Target, a DUF1508 domain-containing protein from Cytophagales: MATFQIFQSSGQYWYRLRADNGEIVQSGEGYTTKTSCRHGIRSVQANCQPHRFESYFASGQYGFNHVAANGEIIGRSEKYTTAQSRDHGLHVVLQAAPSAQVEDLS

Starting minibinder, 73 residues: QEKMAKKTMREYRELARELPPSPELAKMFMKEVQERMKKAKKEADSPEARKFLKQLNEVVALFNKNLAIYLAQ

Computed backbone of the complex, before any changes:
Amino acid sequence: MATFQIFQSSGQYWYRLRADNGEIVQSGEGYTTKTSCRHGIRSVQANCQPHRFESYFASGQYGFNHVAANGEIIGRSEKYTTAQSRDHGLHVVLQAAPSAQVEDLS
Amino acid sequence: QEKMAKKTMREYRELARELPPSPELAKMFMKEVQERMKKAKKEADSPEARKFLKQLNEVVALFNKNLAIYLAQ
Repeated sequence: MATFQIFQSSGQYWYRLRADNGEIVQSGEGYTTKTSCRHGIRSVQANCQPHRFESYFASGQYGFNHVAANGEIIGRSEKYTTAQSRDHGLHVVLQAAPSAQVEDLS
Repeated sequence: QEKMAKKTMREYRELARELPPSPELAKMFMKEVQERMKKAKKEADSPEARKFLKQLNEVVALFNKNLAIYLAQ
């Protein structure tokens, strides 16, 4: 089962989504409050449709941005060396994020 | 810092606009905002604290308005 993990870094709250194999497939940006971070996780879960993911290739690396209905970026992929591995990571988010549990490590 | 306060307000406004909030998230939001209001009232003599308190009150009003609309459905 995939899990969102909330952690503190640089005085802010972040999330990372870990797949069953422990791989980080998506991460949030820093939030100034824990409540906002939890809201961001719920937004990720509510926006798991293919058209909400914007794939890109930049500086020799493949990735995606995950956007909410209002256009805000609510998550970003790791950087991948192939489009195929990026697309696999995207697919994992689509399948796993809606039902993932939240672990508060902060 | 003023940049962190502006970011917090943006985050809170986005949270306040979302419908429907989970009961758990709404409870966390109100508890966290009440704690920040209490702290800001202790610092009410500074212009920064007064502005922050005003903005918090506006966010709570927006949150309650949107919650009331949701509950009326």

The site on the target combined a helical face (Thr35, Ser36, Arg38, His39, Arg42) with the Gly30 to Thr33 loop and the strand residue Gln12. The binder's first helix ran across both the loop and the helical face, while its second helix rested on the helical face. All structures and binding outcomes here were predicted by computation, and none was measured. Each design carried one binder mutation and was compared with the parent sequence, meaning the best design up to that point.

Glu18Phe seemed to diminish predicted affinity sharply. Glu18, in the first helix, had hydrogen-bonded to target His39 and packed against it. With phenylalanine, no reliable binding pose emerged, possibly because a bulky, nonpolar ring was a poor substitute for a carboxylate beside the imidazole.

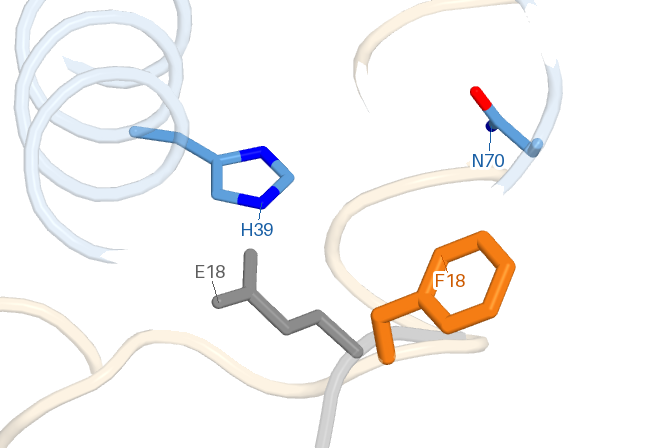
Glu18Phe laid onto the parent's pose, with the old side chain gray, the new one orange, and target His39 and Asn70 blue. Here and below, any dashes link polar atoms that lie close in one sampled model; a bond that most other predictions lack is treated as absent in the text.

Next came Phe29Lys, and modelled affinity for the target worsened greatly. Phe29, in the second helix, had only grazed target Thr35, yet the lysine variant could not be placed with confidence. So slight a contact hardly explained the loss, and the ring may instead have supported the binder's own fold.

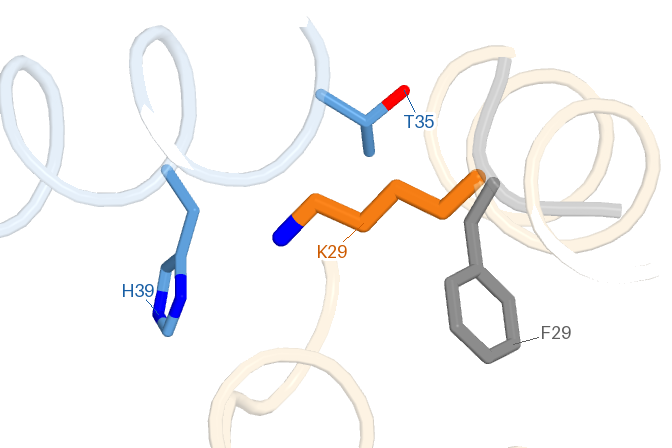
Phe29Lys laid onto the parent's pose, with target Thr35 and His39.

I'd call Phe29Ile a heavy loser for predicted binding. It too left the pose uncertain. Isoleucine kept the position near target Thr35 hydrophobic, which suggested that the size or flat shape of phenylalanine mattered as well.

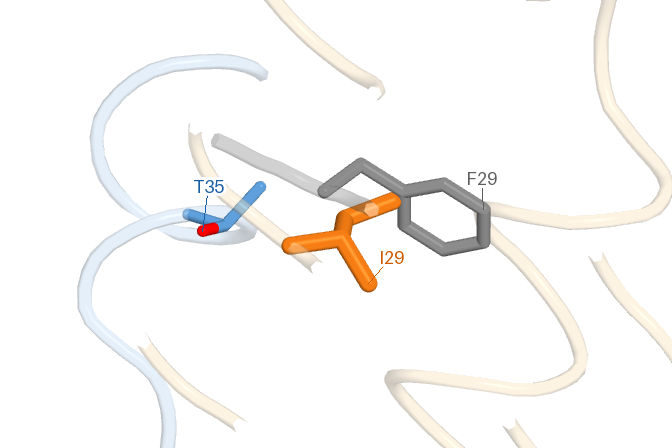
Phe29Ile, shown with target Thr35.

The Leu25Ser variant was expected to bind far more weakly than the parent sequence. Leu25, in the second helix, had rested against target His39, and with serine there was no convincing complex. A small hydroxyl side chain probably could not cover the histidine ring as leucine had.

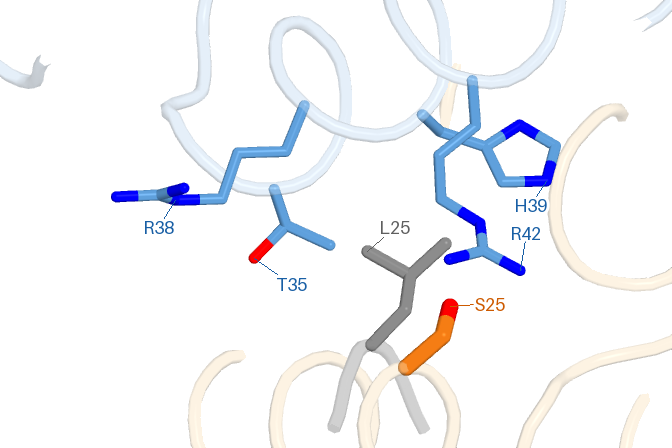
Leu25Ser, shown with target Thr35, Arg38, His39 and Arg42.

For Glu18Asn, computed affinity was badly compromised. Glutamate's hydrogen bond and packing with target His39 gave way to an unsettled pose. Asparagine is polar but shorter and uncharged, so this result, together with the phenylalanine one, pointed to a need for glutamate's reach, its charge or both.

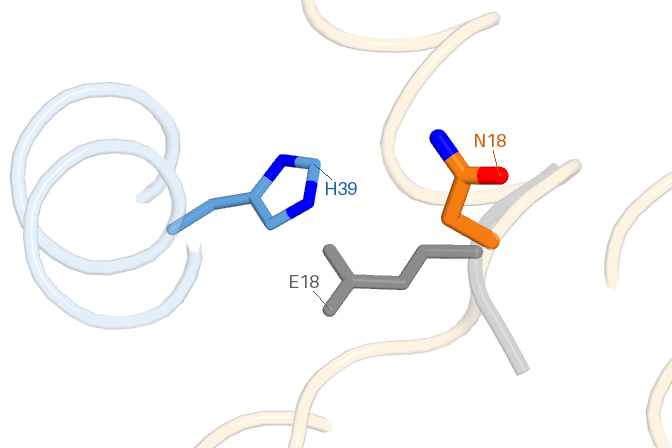
Glu18Asn laid onto the parent's pose, with target His39.

Ser22Tyr appeared to cut predicted affinity severely. Ser22, in the loop between the binder's first two helices, had just brushed target Arg42. The tyrosine variant had no dependable pose, perhaps because a large ring did not fit this short turn.

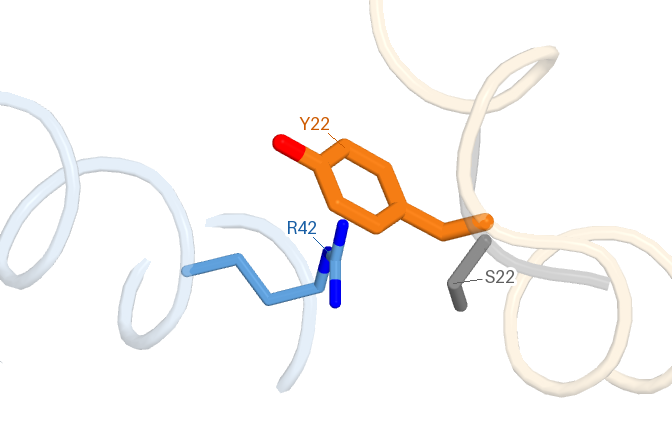
Ser22Tyr laid onto the parent's pose, with target Arg42.

Next came Tyr12Leu, and modelled affinity improved, so it entered the parent sequence. Tyr12, in the first helix, had packed against target Thr33, which leucine scarcely reached. Elsewhere, however, binder Leu15 gained packing with target Ser36, binder Leu19 met target His39, and binder Glu24 formed a salt bridge with target Arg42. Removing the bulky ring may have let the binder settle more closely along the target's helix.

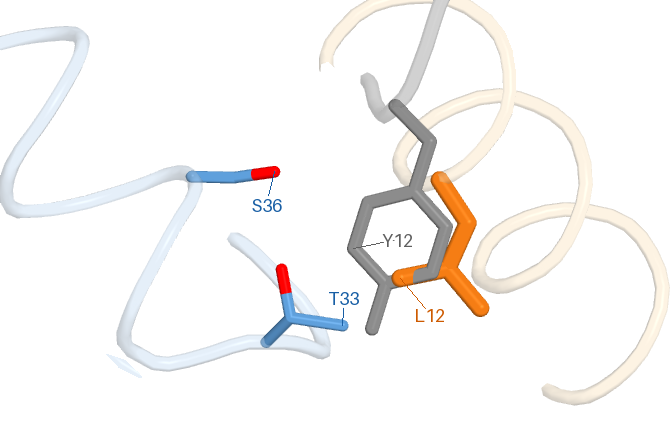
Tyr12Leu, shown with target Thr33 and Ser36.

I'd call Gln1Ser a winner for predicted binding, and it was carried forward too. Neither glutamine nor serine at the binder's N-terminus kept up any contact with the target, so the contacts did not explain the gain.

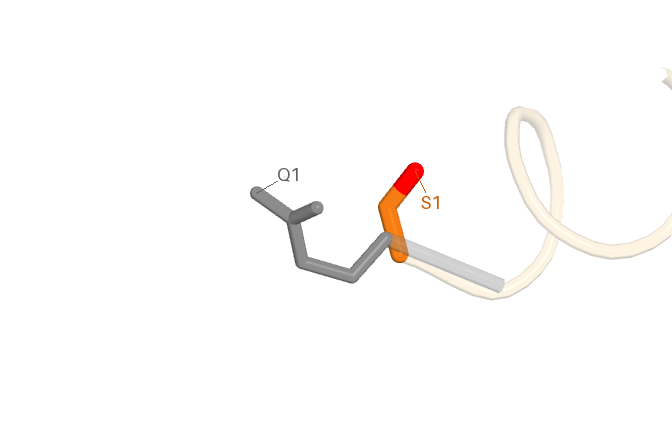
Gln1Ser, with no target residue near enough to draw.

The Leu19Ser variant was expected to bind much more weakly than the parent sequence. Leu19, late in the first helix, had leaned on target His39, whereas serine made no lasting contact. Binder Leu25 also came away from target Arg38 and Arg42, and binder Glu32 traded a hydrogen bond to the backbone of target Lys34 for packing against target Thr33. Leu19 probably helped hold this end of the interface in place.

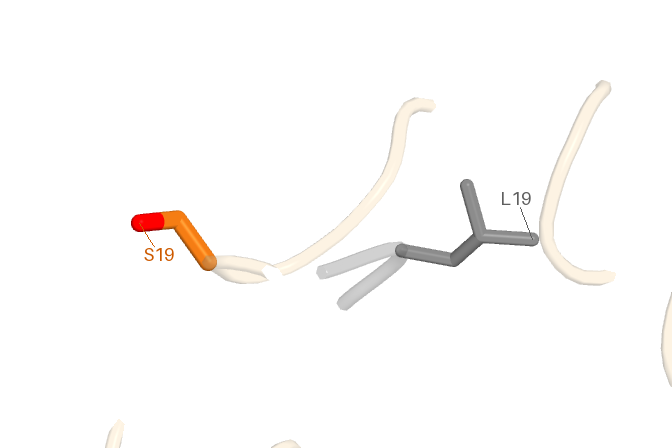
Leu19Ser, with the parent binder laid onto the new pose and no target residue near enough to draw.

For Thr8Leu, computed affinity was essentially unaltered, and the parent sequence stayed. Thr8, in the first helix, had hydrogen-bonded to target Thr32, and leucine packed against that residue instead. Binder Met4 lost its packing with target Thr32, and binder Glu11 its hydrogen bond to target Thr33. The new nonpolar contact may have roughly offset these losses.

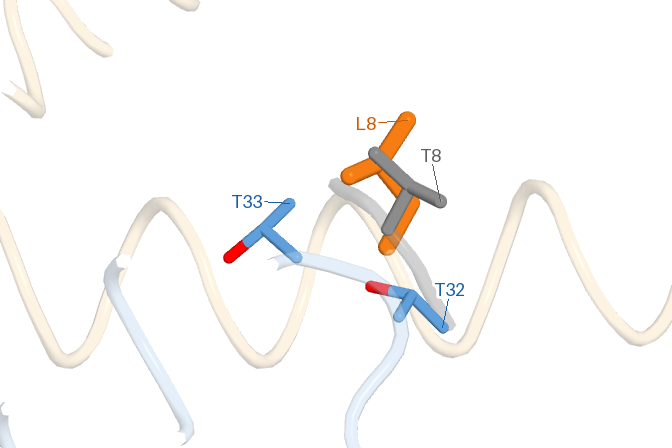
Thr8Leu, shown with target Thr32 and Thr33.

Ser22Asp seemed to enhance predicted affinity and joined the parent sequence. Where serine had hardly reached target Arg42, aspartate formed a salt bridge, alongside the one from binder Glu24. A short, negative side chain beside the positive guanidinium was the likely benefit, and it apparently outweighed a lost hydrogen bond between binder Arg36 and the backbone of target Thr32.

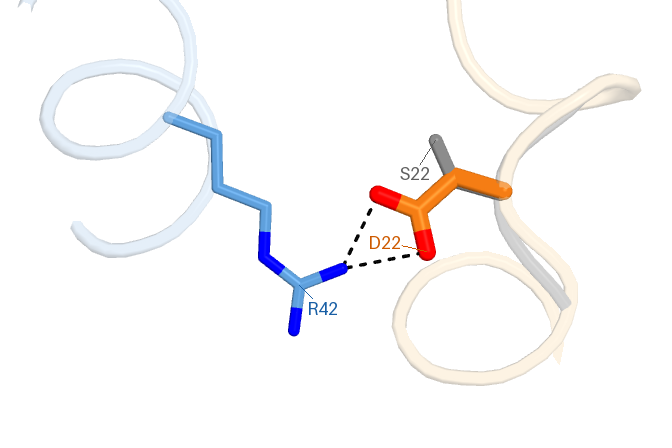
Ser22Asp, shown with target Arg42.

Next came Leu25His, and modelled affinity worsened drastically. In this parent, Leu25 lay against target Arg38, His39 and Arg42, but histidine only skimmed Arg42. Binder Asp22 and Glu24 lost their salt bridges to that arginine, although binder Arg36 regained its bond to the target Thr32 backbone. A rigid, polar ring presumably fitted the arginines' hydrocarbon stems less well than leucine.

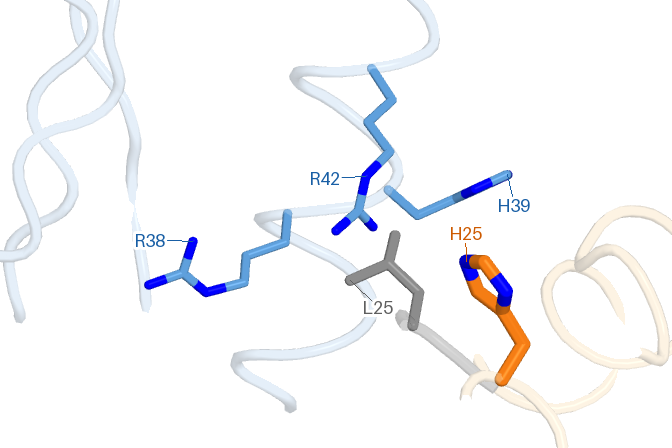
Leu25His, shown with target Arg38, His39 and Arg42.

I'd call Leu25Ala a loser for predicted binding, by a wide margin. Alanine kept none of leucine's contacts. Binder Glu18 and Leu19 also stopped packing against target His39, and binder Asp22 lost its salt bridge to target Arg42, while binder Arg36 again bonded to the target Thr32 backbone. Taken with serine and histidine, this implied that the position needed both bulk and nonpolar character.

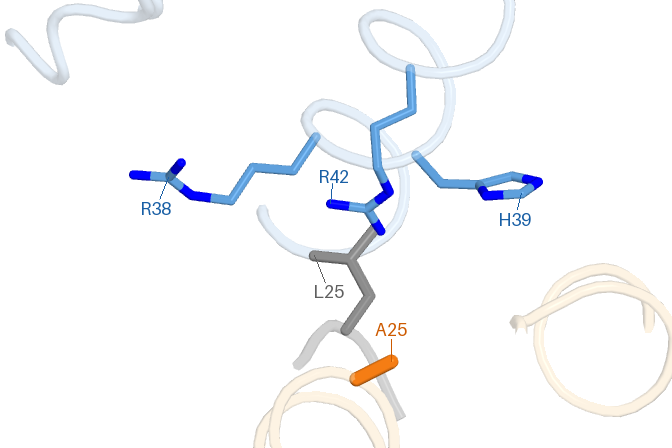
Leu25Ala, shown with target Arg38, His39 and Arg42.

The Thr8Leu variant, now made with Asp22 present, was expected to bind about as well as the parent sequence and was not kept. Packing again replaced the hydrogen bond to target Thr32, and binder Glu11 again lost a hydrogen bond to target Thr33. The trade looked even in both backgrounds.

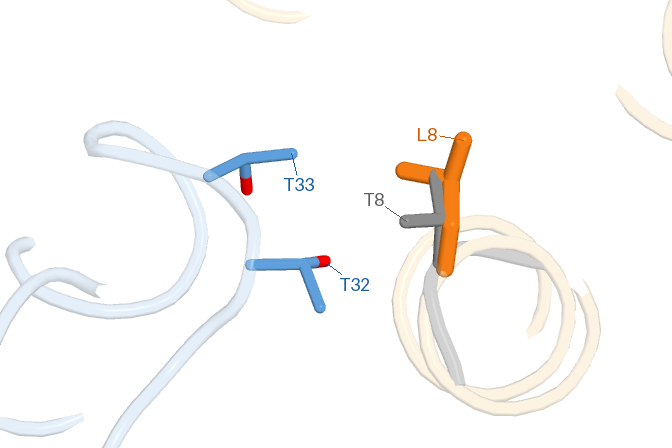
Thr8Leu, shown with target Thr32 and Thr33.

For Glu11Gln, computed affinity was severely compromised. Glu11, in the first helix, had hydrogen-bonded to the backbones of target Thr32 and Thr33 and to the side chains of target Thr32, Thr33 and Ser36. Glutamine still packed against target Tyr31 and Ser36 but bonded only to Thr32, and the return of binder Arg36's bond to that threonine's backbone did not compensate. A carboxylate accepts hydrogen bonds through both oxygens, whereas an amide replaces one with a donor, which probably suited this cluster of backbone NH and hydroxyl groups poorly.

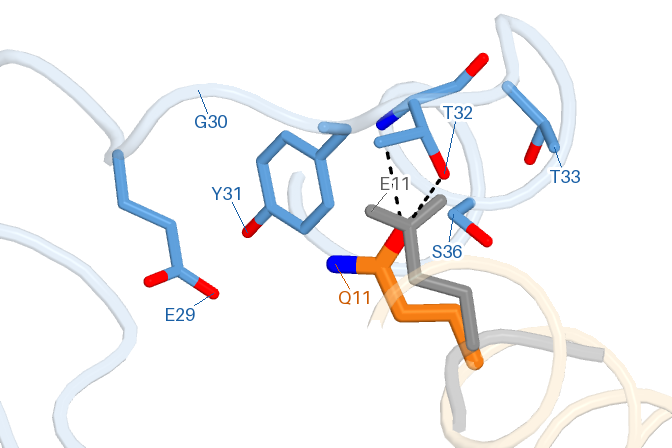
Glu11Gln, shown with target Glu29 through Thr33 and Ser36.

Leu15Gly seemed to diminish predicted affinity greatly. Leu15, in the first helix, had covered target Thr35, Ser36 and His39, and glycine held no stable contact. Binder Met28 also lost its packing with target Thr35, and binder Glu11 a hydrogen bond to target Thr33. Glycine likely left a hole in the middle of the interface and may have loosened the helix.

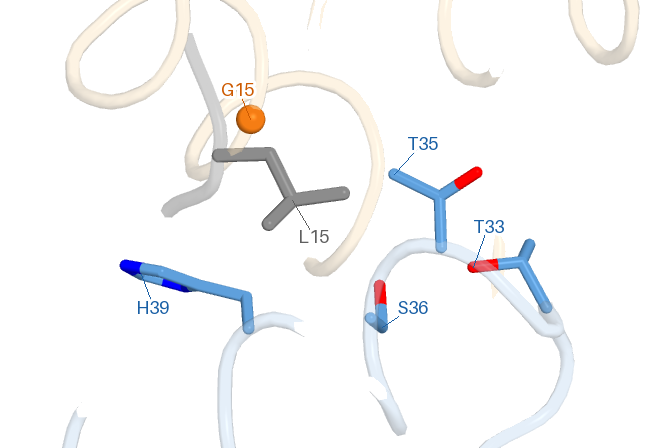
Leu15Gly, shown with target Thr33, Thr35, Ser36 and His39.

The best design overall carried Gln1Ser, Tyr12Leu and Ser22Asp. It was predicted to bind far better than the starting sequence, with a confidently modelled interface.

Its sequence: SEKMAKKTMRELRELARELPPDPELAKMFMKEVQERMKKAKKEADSPEARKFLKQLNEVVALFNKNLAIYLAQ

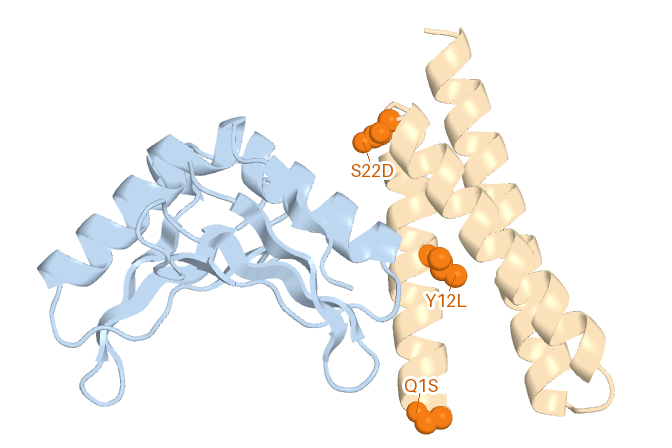
The whole final complex, with the target pale blue, the binder pale orange, and the side chains from Gln1Ser, Tyr12Leu and Ser22Asp as orange spheres.

For this target, the predictions favored a glutamate at binder position 11 to accept hydrogen bonds from target Thr32, Thr33 and Ser36. Around target His39 they favored leucines at binder positions 15, 19 and 25 together with Glu18, and facing target Arg42 they favored the binder's acidic Asp22 and Glu24. Binder Met4, Lys7, Met28 and Glu32 also contacted the site but were never varied. Elsewhere in the binder, leucine was preferred to tyrosine at 12, serine was preferred at 1 for no evident reason, and either threonine or leucine served at 8. The predictions argued against making the leucines at 15, 19 and 25 smaller or polar, swapping Glu11 or Glu18 for an amide, putting an aromatic ring at 18 or 22, and replacing Phe29, however little it touched the target.